Nanobody mutants against RaiA

The target was the bacterial ribosome-associated translation inhibitor RaiA: MQFVVQGRHLELTEALKAHCQTRIYDRAIRLVNDSAARMEVELADEFGEKQRSGDKACRIHLRAPGLSPIIVREVRPNMYEAIDLAADRLLEAIRRGLKKRESYSRESIKDLEALPPPITSGAAQKLATE

The starting nanobody, numbered sequentially along its chain, was: QVQLVESGGGLVQAGDSLRLSCAASGLTSSIYSMGWFRQAPGREREFVASIGKGGFIFYGTDSVKGRFAISRDNAKNTMYLQMNSLKPEDTAVYYCAASRRRLVGSSYDYWGQGTQVTVSS

Predicted complex (target, then binder):
């Protein structure tokens, strides 16, 4: 999985980089371990005079083979809190997407068992990138 | 233990492109993350971008967003920084750095000597 983090109107400190790696990447890679997957994270200081939900935003965009694109966004007074909450929502969305994909595969197996021998329907992932 | 050598710097005009290279030698199997930093005269060293073995990419501030791209060739133990649409504000000494740690939350263990990039208007 390619994992890109971008800062916008804030310094991307070593502590923030480590937090993204631990809270987002390390948890997501256990669910979506695919070299064709791409995750983009934007950490932003969104200017606001009176913050009701805060002005630190974490936006995560995941694209992976066999999943619909996932976009989550959290805004909090604390950047670490925004990361934690966005990560939790991302993982929940991944789990829902994987469950839906698994149900589709089970239905396809049932259809194949009821029909003549199938033409090869699933190709293994052949390309890995670093 | 690990030696880092930058190359590809030089004098260019605003709007030009440059590609920086950082070649690692020695105990390169111990390297997890590599990164680019820059320092302009009279300013503090600034984080530009970093890349880890797992394809972890971090970009610094908005000033580099969409103009700079980091990449890594693990077989050659070489990291690259493609710099497009260069501005005079990009003028700095660019330093390569490498870390033995998987997590980037600590100081980099190895540093190169730096390569000068000068962008004239």
């Amino acid at each position: 999985m390619q994992f890109v983090v971008q800062g916008r109107h804030l310094e991307l400190t070593e502590a923030l980089k480590a937090h993204c790696q631990t809270r987002i990447y390390d948890r997501a890679i256990r669910l979506v371990n695919d070299s064709a997957a791409r995750m983009e994270v934007e950490l932003a200081d969104e200017f606001g005079e009176k913050q009701r939900s805060g002005d630190k935003a974490c936006r995560i965009h995941l694209r992976a083979p066999g999943l619909s694109p996932i976009i989550v966004r959290e805004v909090r007074p604390n950047m670490y809190e925004a990361i934690d909450l966005a990560a939790d929502r991302l993982l929940e969305a991944i789990r829902r997407g994987l469950k839906k994909r698994e149900s589709y595969s089970r239905e396809s197996i049932k259809d194949l068992e009821a029909l003549p021998p199938p033409i090869t329907s699933g190709a293994a992932q052949k390309l890995a990138t670093e | 233990q690990v030696q880092l050598v930058e190359s590809g710097g030089g004098l260019v005009q605003a709007g030009d492109s440059l590609r920086l290279s950082c070649a690692a030698s020695g105990l390169t199997s111990s390297i997890y993350s590599m990164g680019w930093f820059r320092q302009a005269p009279g300013r503090e060293r600034e984080f530009v971008a970093s890349i880890g073995k797992g394809g972890f990419i971090f970009y610094g501030t908005d000033s580099v967003k969409g103009r700079f791209a980091i990449s890594r060739d693990n077989a050659k133990n070489t990291m690259y920084l493609q710099m497009n649409s260069l501005k005079p504000e990009d003028t700095a000494v660019y330093y390569c750095a490498a870390s033995r740690r998987r997590l980037v939350g600590s100081s980099y263990d190895y540093w190169g000597q730096g390569t000068q990039v000068t962008v004239s208007s």

Every structure and binding outcome described here was computed, and none was measured.

1. F58L changed a CDR2 phenylalanine that lay against target V5, L12 and K17. With the starting design as the baseline, it sharply lowered predicted affinity and was dropped. The mutant could not be placed reliably on the target. Leucine was probably too small to bridge the target's strand, loop and helix as the ring had.

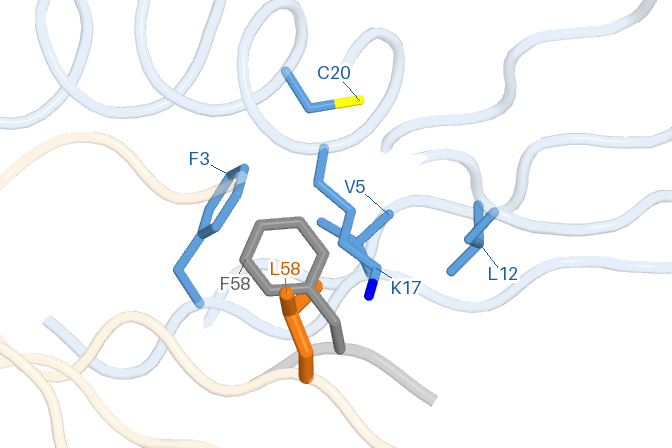
F58L with target F3, V5, L12, K17 and C20, showing the old side chain in gray, the new one in orange and target residues in blue. In every panel, a dashed line is a polar contact in that particular model; the text goes by what most predictions agree on, which may be fewer bonds.

2. G54W replaced a CDR2 glycine that grazed target M1 and Y25. The mutation was expected to weaken binding and was discarded. Tryptophan only brushed M1, so its bulk gained little, and the loop may have missed glycine's flexibility.

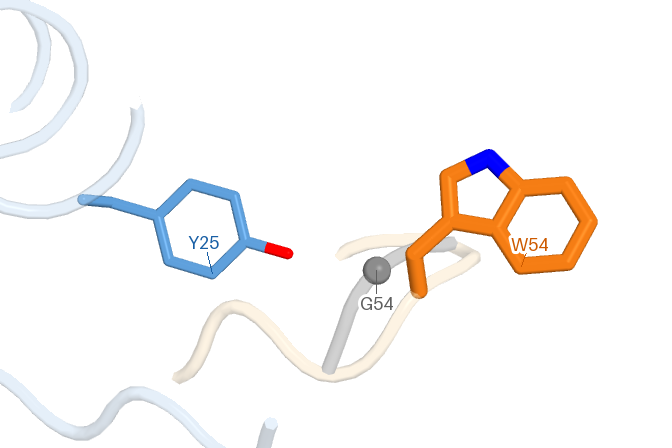
G54W beside target Y25.

3. I57Y+Y59E altered two CDR2 residues that paired with a target strand. Binder I57 touched Q2 and V4 and made backbone hydrogen bonds to F3 and V5, while Y59 touched V4 and Q6 and bonded to V5. The mutant behaved in the model as a severely compromised binder and was rejected. No dependable complex emerged. A charge beside hydrophobic V4 may have been costly, but the two effects could not be separated.

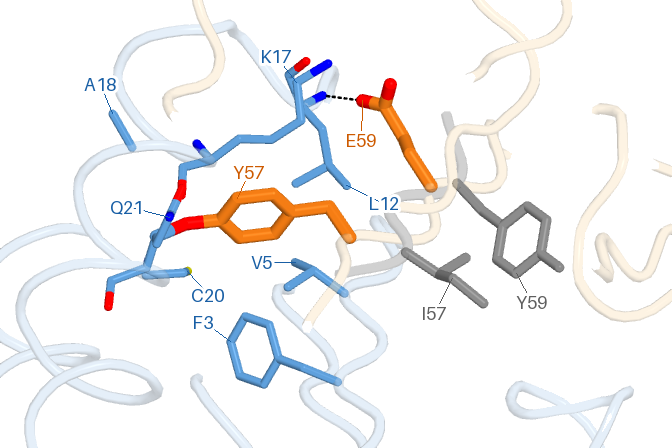
I57Y+Y59E with target F3, V5, L12, K17, A18, C20 and Q21.

4. F56K replaced a CDR2 ring resting against target F3, Q21 and Y25. Relative to the starting design, it greatly reduced predicted affinity and was not kept. Its binding position was uncertain, plausibly because charged lysine suited this largely aromatic patch poorly.

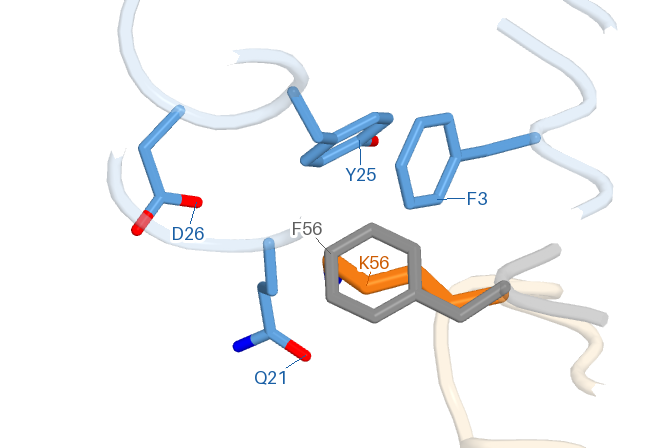
F56K with target F3, Q21, Y25 and D26.

5. V104L lengthened a CDR3 side chain that touched target K17. It was expected to leave binding about as it was, so valine stayed. Leucine contacted target E14 instead, apparently trading one helix contact for a comparable one.

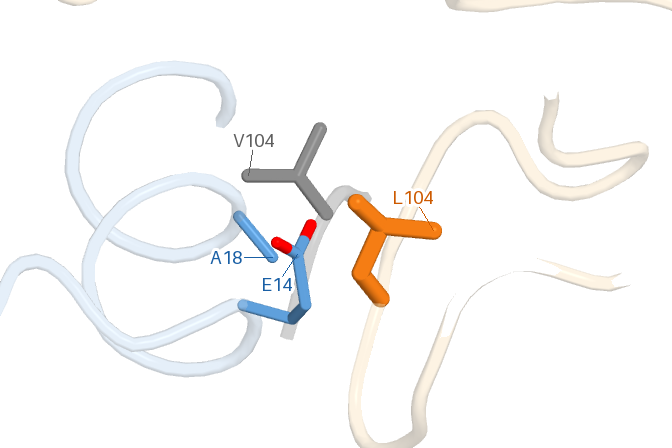
V104L with target E14 and A18, the old binder laid onto the new pose.

6. G54L+R102L changed the glycine near target M1 and Y25, along with a CDR3 arginine that formed a salt bridge with D26 and a backbone hydrogen bond to Q21. The mutant was modelled as a much poorer binder and was set aside. It had no trustworthy placement. Leucine could not supply the salt bridge, though filling position 54 may also have hurt.

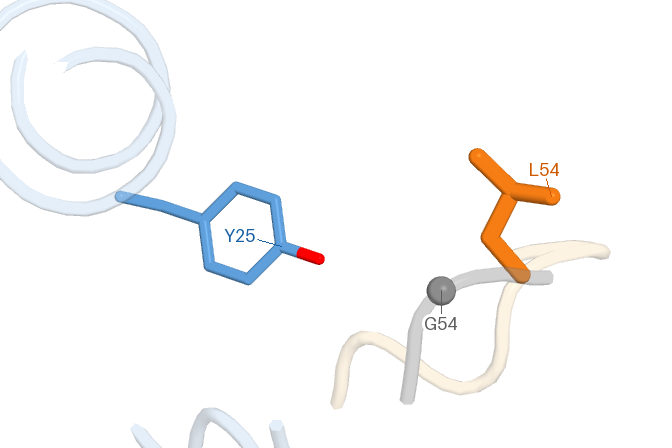
G54L, from G54L+R102L, beside target Y25.

7. F58Y added a hydroxyl to the ring lying against target V5, L12 and K17. Against the starting design, predicted affinity fell steeply, and phenylalanine stayed. The complex could not be modelled with confidence. Together with F58L, this suggested a snug site that was sensitive to both shape and polarity.

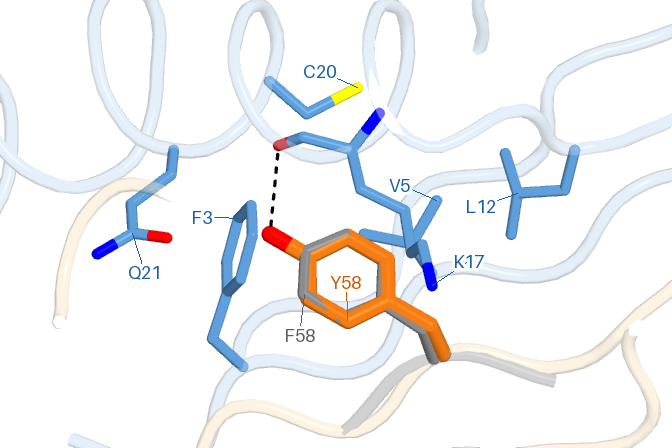
F58Y with target F3, V5, L12, K17, C20 and Q21.

8. G55H+I57L changed two strand-pairing residues. Binder G55 was hydrogen-bonded to the backbone of target F3, and I57 was bonded to F3 and V5 while touching Q2 and V4. The pair was expected to improve binding greatly and became the best design so far. Both new residues kept the same contacts, which therefore did not explain the gain. Neither mutation could be credited alone.

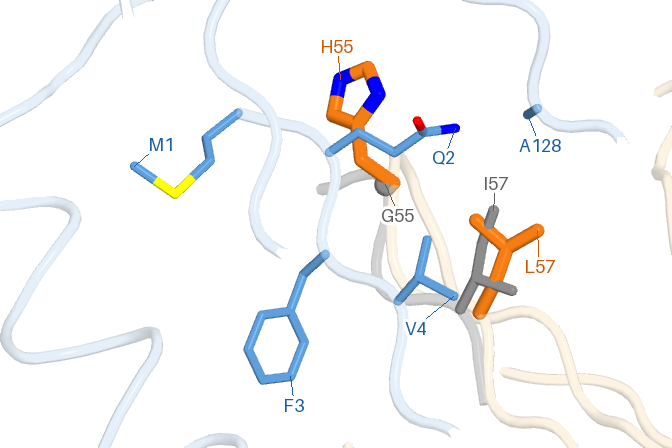
G55H+I57L with target M1, Q2, F3, V4 and A128.

9. Y108W enlarged a CDR3 aromatic residue that only skimmed target E14 and K17. The mutant behaved computationally as an improved binder and was carried forward. Tryptophan lay against E14 and hydrogen-bonded to it, and binder V104 also gained contact with E14. The indole probably helped by combining a broad surface with an NH donor suited to glutamate.

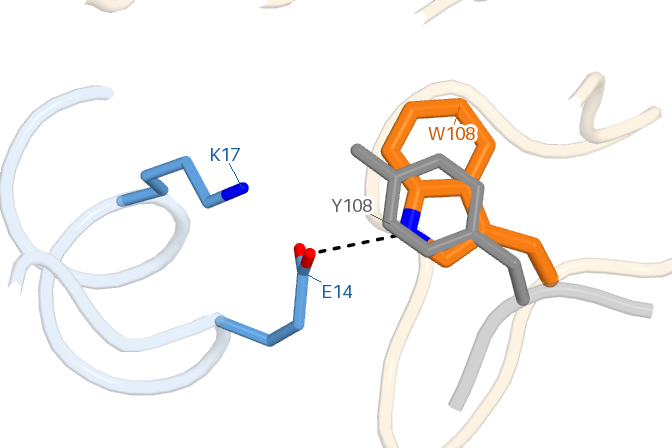
Y108W with target E14 and K17.

10. F56S+L57T put small polar residues where binder F56 touched target F3, Q21 and Y25, and where L57 touched Q2 and V4 while pairing with the strand. Compared with the best design so far, it lowered predicted affinity drastically and was dropped. No reliable arrangement was found, probably because too much hydrophobic surface was lost, although each mutation's share was unknown.

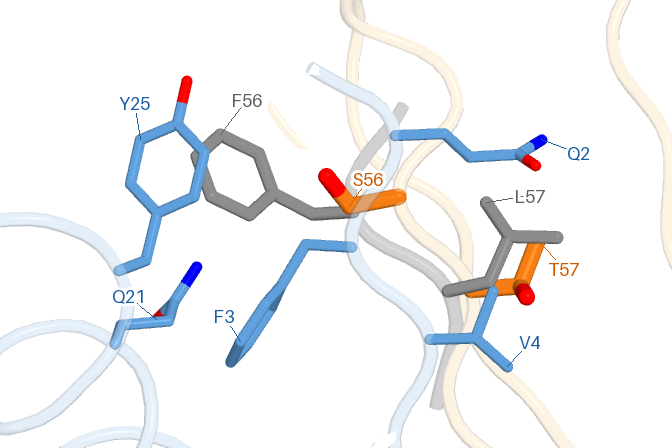
F56S+L57T laid onto the earlier design's pose, with target Q2, F3, V4, Q21 and Y25.

11. W108M removed the indole that touched and hydrogen-bonded to target E14. It was expected to weaken binding greatly, so tryptophan stayed. Methionine made no lasting target contact. Binder V104 lost E14, F58 lost Q21, and L103 shifted from Q21 to K17. Binder R101 gained a salt bridge with E14 and R102 gained contact with Q21, but these apparently could not replace the ring as an anchor for CDR3.

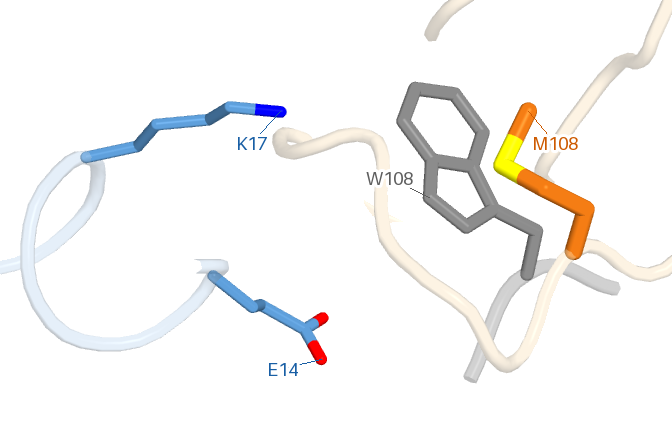
W108M with target E14 and K17.

12. Y59R replaced a tyrosine that covered target V4 and Q6 and made backbone hydrogen bonds to V5 and G7. The mutant was predicted to be a badly compromised binder and was rejected. Arginine kept only the V5 bond, while binder L57, L103 and V104 lost their contacts with target Q2, A18 and E14, respectively. A flexible, charged chain probably supported the strand pairing less well than a flat ring.

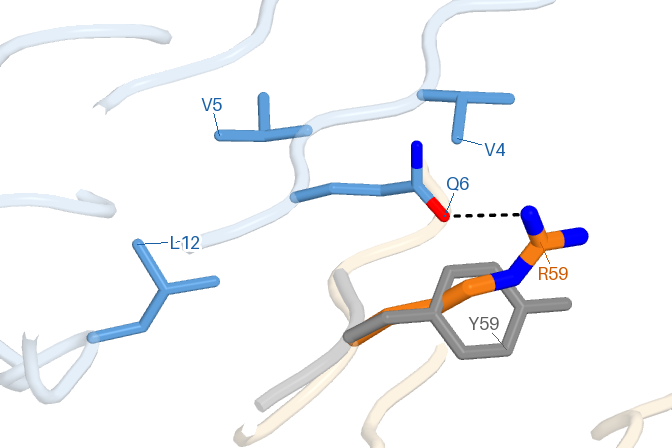
Y59R with target V4, V5, Q6 and L12.

13. F56I exchanged the ring against target F3, Q21 and Y25 for a branched aliphatic side chain. With the best design so far as the baseline, it raised predicted affinity and was kept. Isoleucine retained Q21 and Y25 but gave up F3, and binder L57 lost Q2. Binder H55 now lay against Y25 and hydrogen-bonded to it. The smaller residue may have made room for histidine while remaining hydrophobic, unlike the earlier lysine.

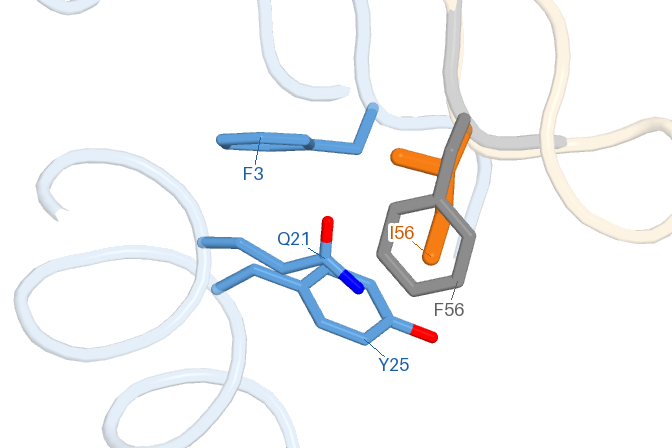
F56I with target F3, Q21 and Y25.

14. I56F+F58L restored phenylalanine where isoleucine touched target Q21 and Y25, and shrank the ring against V5, L12 and K17. The pair was expected to weaken binding severely and was discarded. The mutant's placement was unreliable. Since F58L alone had done the same to the starting design, it was the likelier main cause.

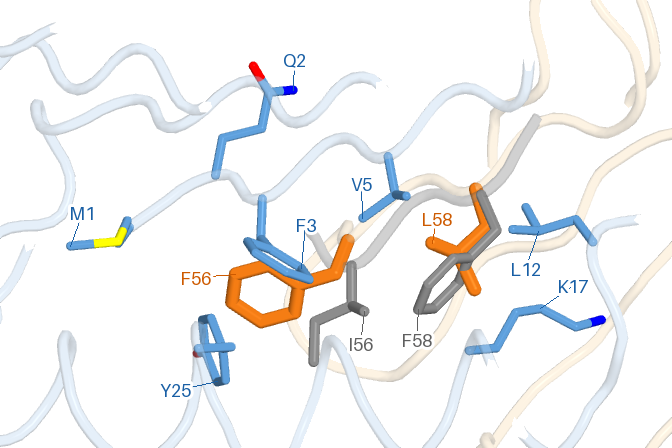
I56F+F58L laid onto the earlier design's pose, with target M1, Q2, F3, V5, L12, K17 and Y25.

15. L57G removed the side chain from a residue that touched target V4 and was backbone-bonded to F3 and V5. The mutant behaved in the model as a far weaker binder, and leucine stayed. The backbone bonds survived, but the V4 contact vanished. Binder H55 left Y25 for Q2, and I56 gained F3. Strand pairing evidently needed side-chain support, and glycine may also have loosened the strand.

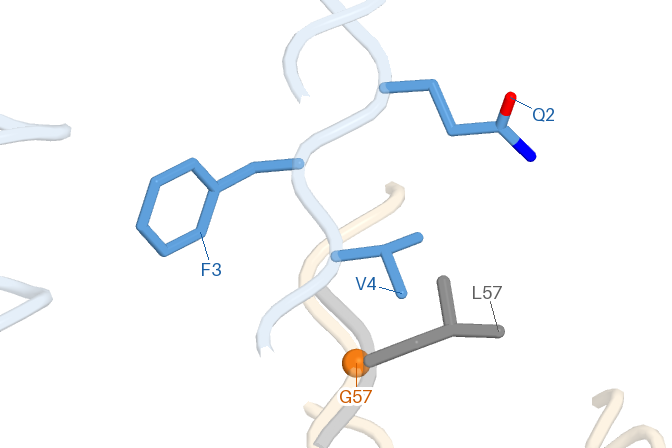
L57G with target Q2, F3 and V4.

16. Y32G+F58Y changed a CDR1 tyrosine with no stable target contact and the ring against target V5, L12 and K17. Relative to the best design so far, it greatly lowered predicted affinity and was dropped. Binder G32 made no steady contact either. Y58 kept the ring's contacts and hydrogen-bonded to the backbone of K17, and binder D62 bonded to that of H9. However, binder I56 lost Q21, R102 lost its D26 salt bridge, L103 lost A18, and K65 approached the like-charged target R8. The hydroxyl may have displaced the interface, consistent with F58Y alone, though Y32G could have contributed.

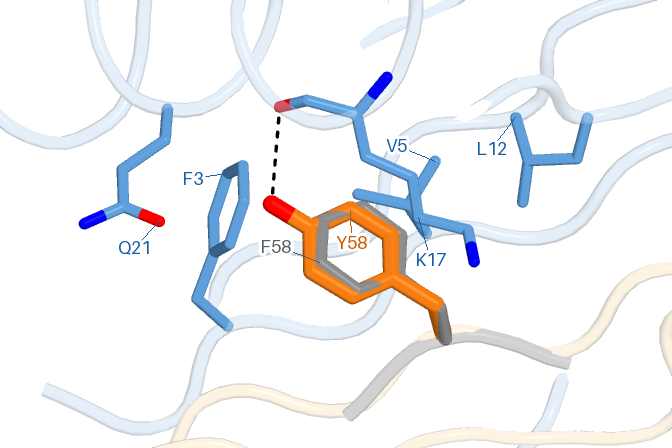
F58Y, from Y32G+F58Y, with target F3, V5, L12, K17 and Q21, the old binder laid onto the new pose.

17. L57Y+Y59L swapped two strand-pairing side chains, the leucine touching target V4 and the tyrosine covering V4 and Q6. The swap was expected to weaken binding and was not kept. Binder Y57 added Q2 and I56 gained F3. L59 retained V4, Q6 and the V5 bond but lost the backbone bond to G7, while framework F47 lost L12 and W108 no longer lay against E14. Moving the ring may have tilted the binder, though neither mutation was tested alone.

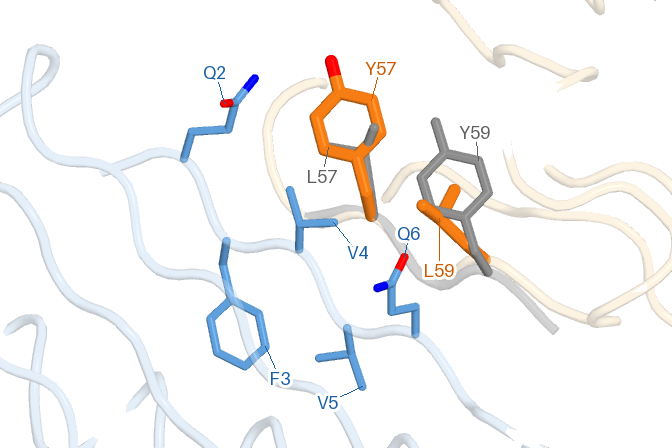
L57Y+Y59L with target Q2, F3, V4, V5 and Q6.

The best design overall carried G55H+F56I+I57L+Y108W. Its interface was modelled with confidence, and it was predicted to bind far better than the start.

Its sequence was: QVQLVESGGGLVQAGDSLRLSCAASGLTSSIYSMGWFRQAPGREREFVASIGKGHILFYGTDSVKGRFAISRDNAKNTMYLQMNSLKPEDTAVYYCAASRRRLVGSSWDYWGQGTQVTVSS

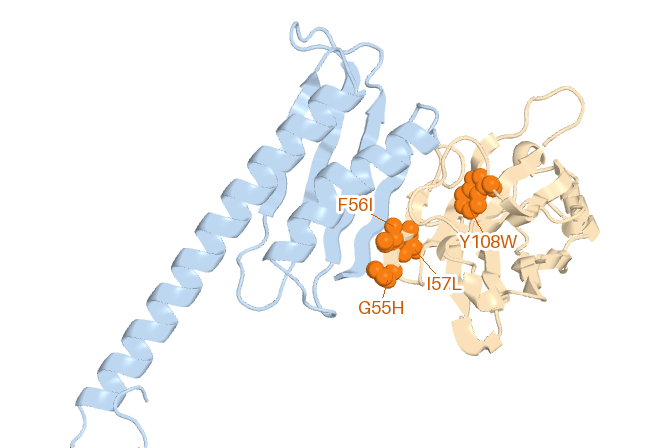
The whole final complex, with the target pale blue, the binder pale orange and side chains differing from the start as orange spheres.

The predictions favored a binder whose CDR2 paired with the target backbone from F3 to G7 and supported that pairing with well-fitted side chains. These were phenylalanine at 58 against target V5, L12 and K17, leucine at 57 over V4, and tyrosine at 59 over V4 and Q6. Compact, hydrophobic isoleucine at 56 suited target Q21 and Y25, with histidine at 55 also engaging Y25. Along the target helix, the predictions favored tryptophan at 108 for E14 and accepted valine or leucine at 104. The best design also retained binder R102 opposite D26, L103 against A18, Q21 and T22, and framework contacts from F47 to L12 and K17 and from T61 to the H9 and L10 backbone. The changes to avoid, as predicted, were bulk at 54, positive charge at 56 or 59, glycine at 57, leucine or tyrosine at 58, and loss of the ring at 108.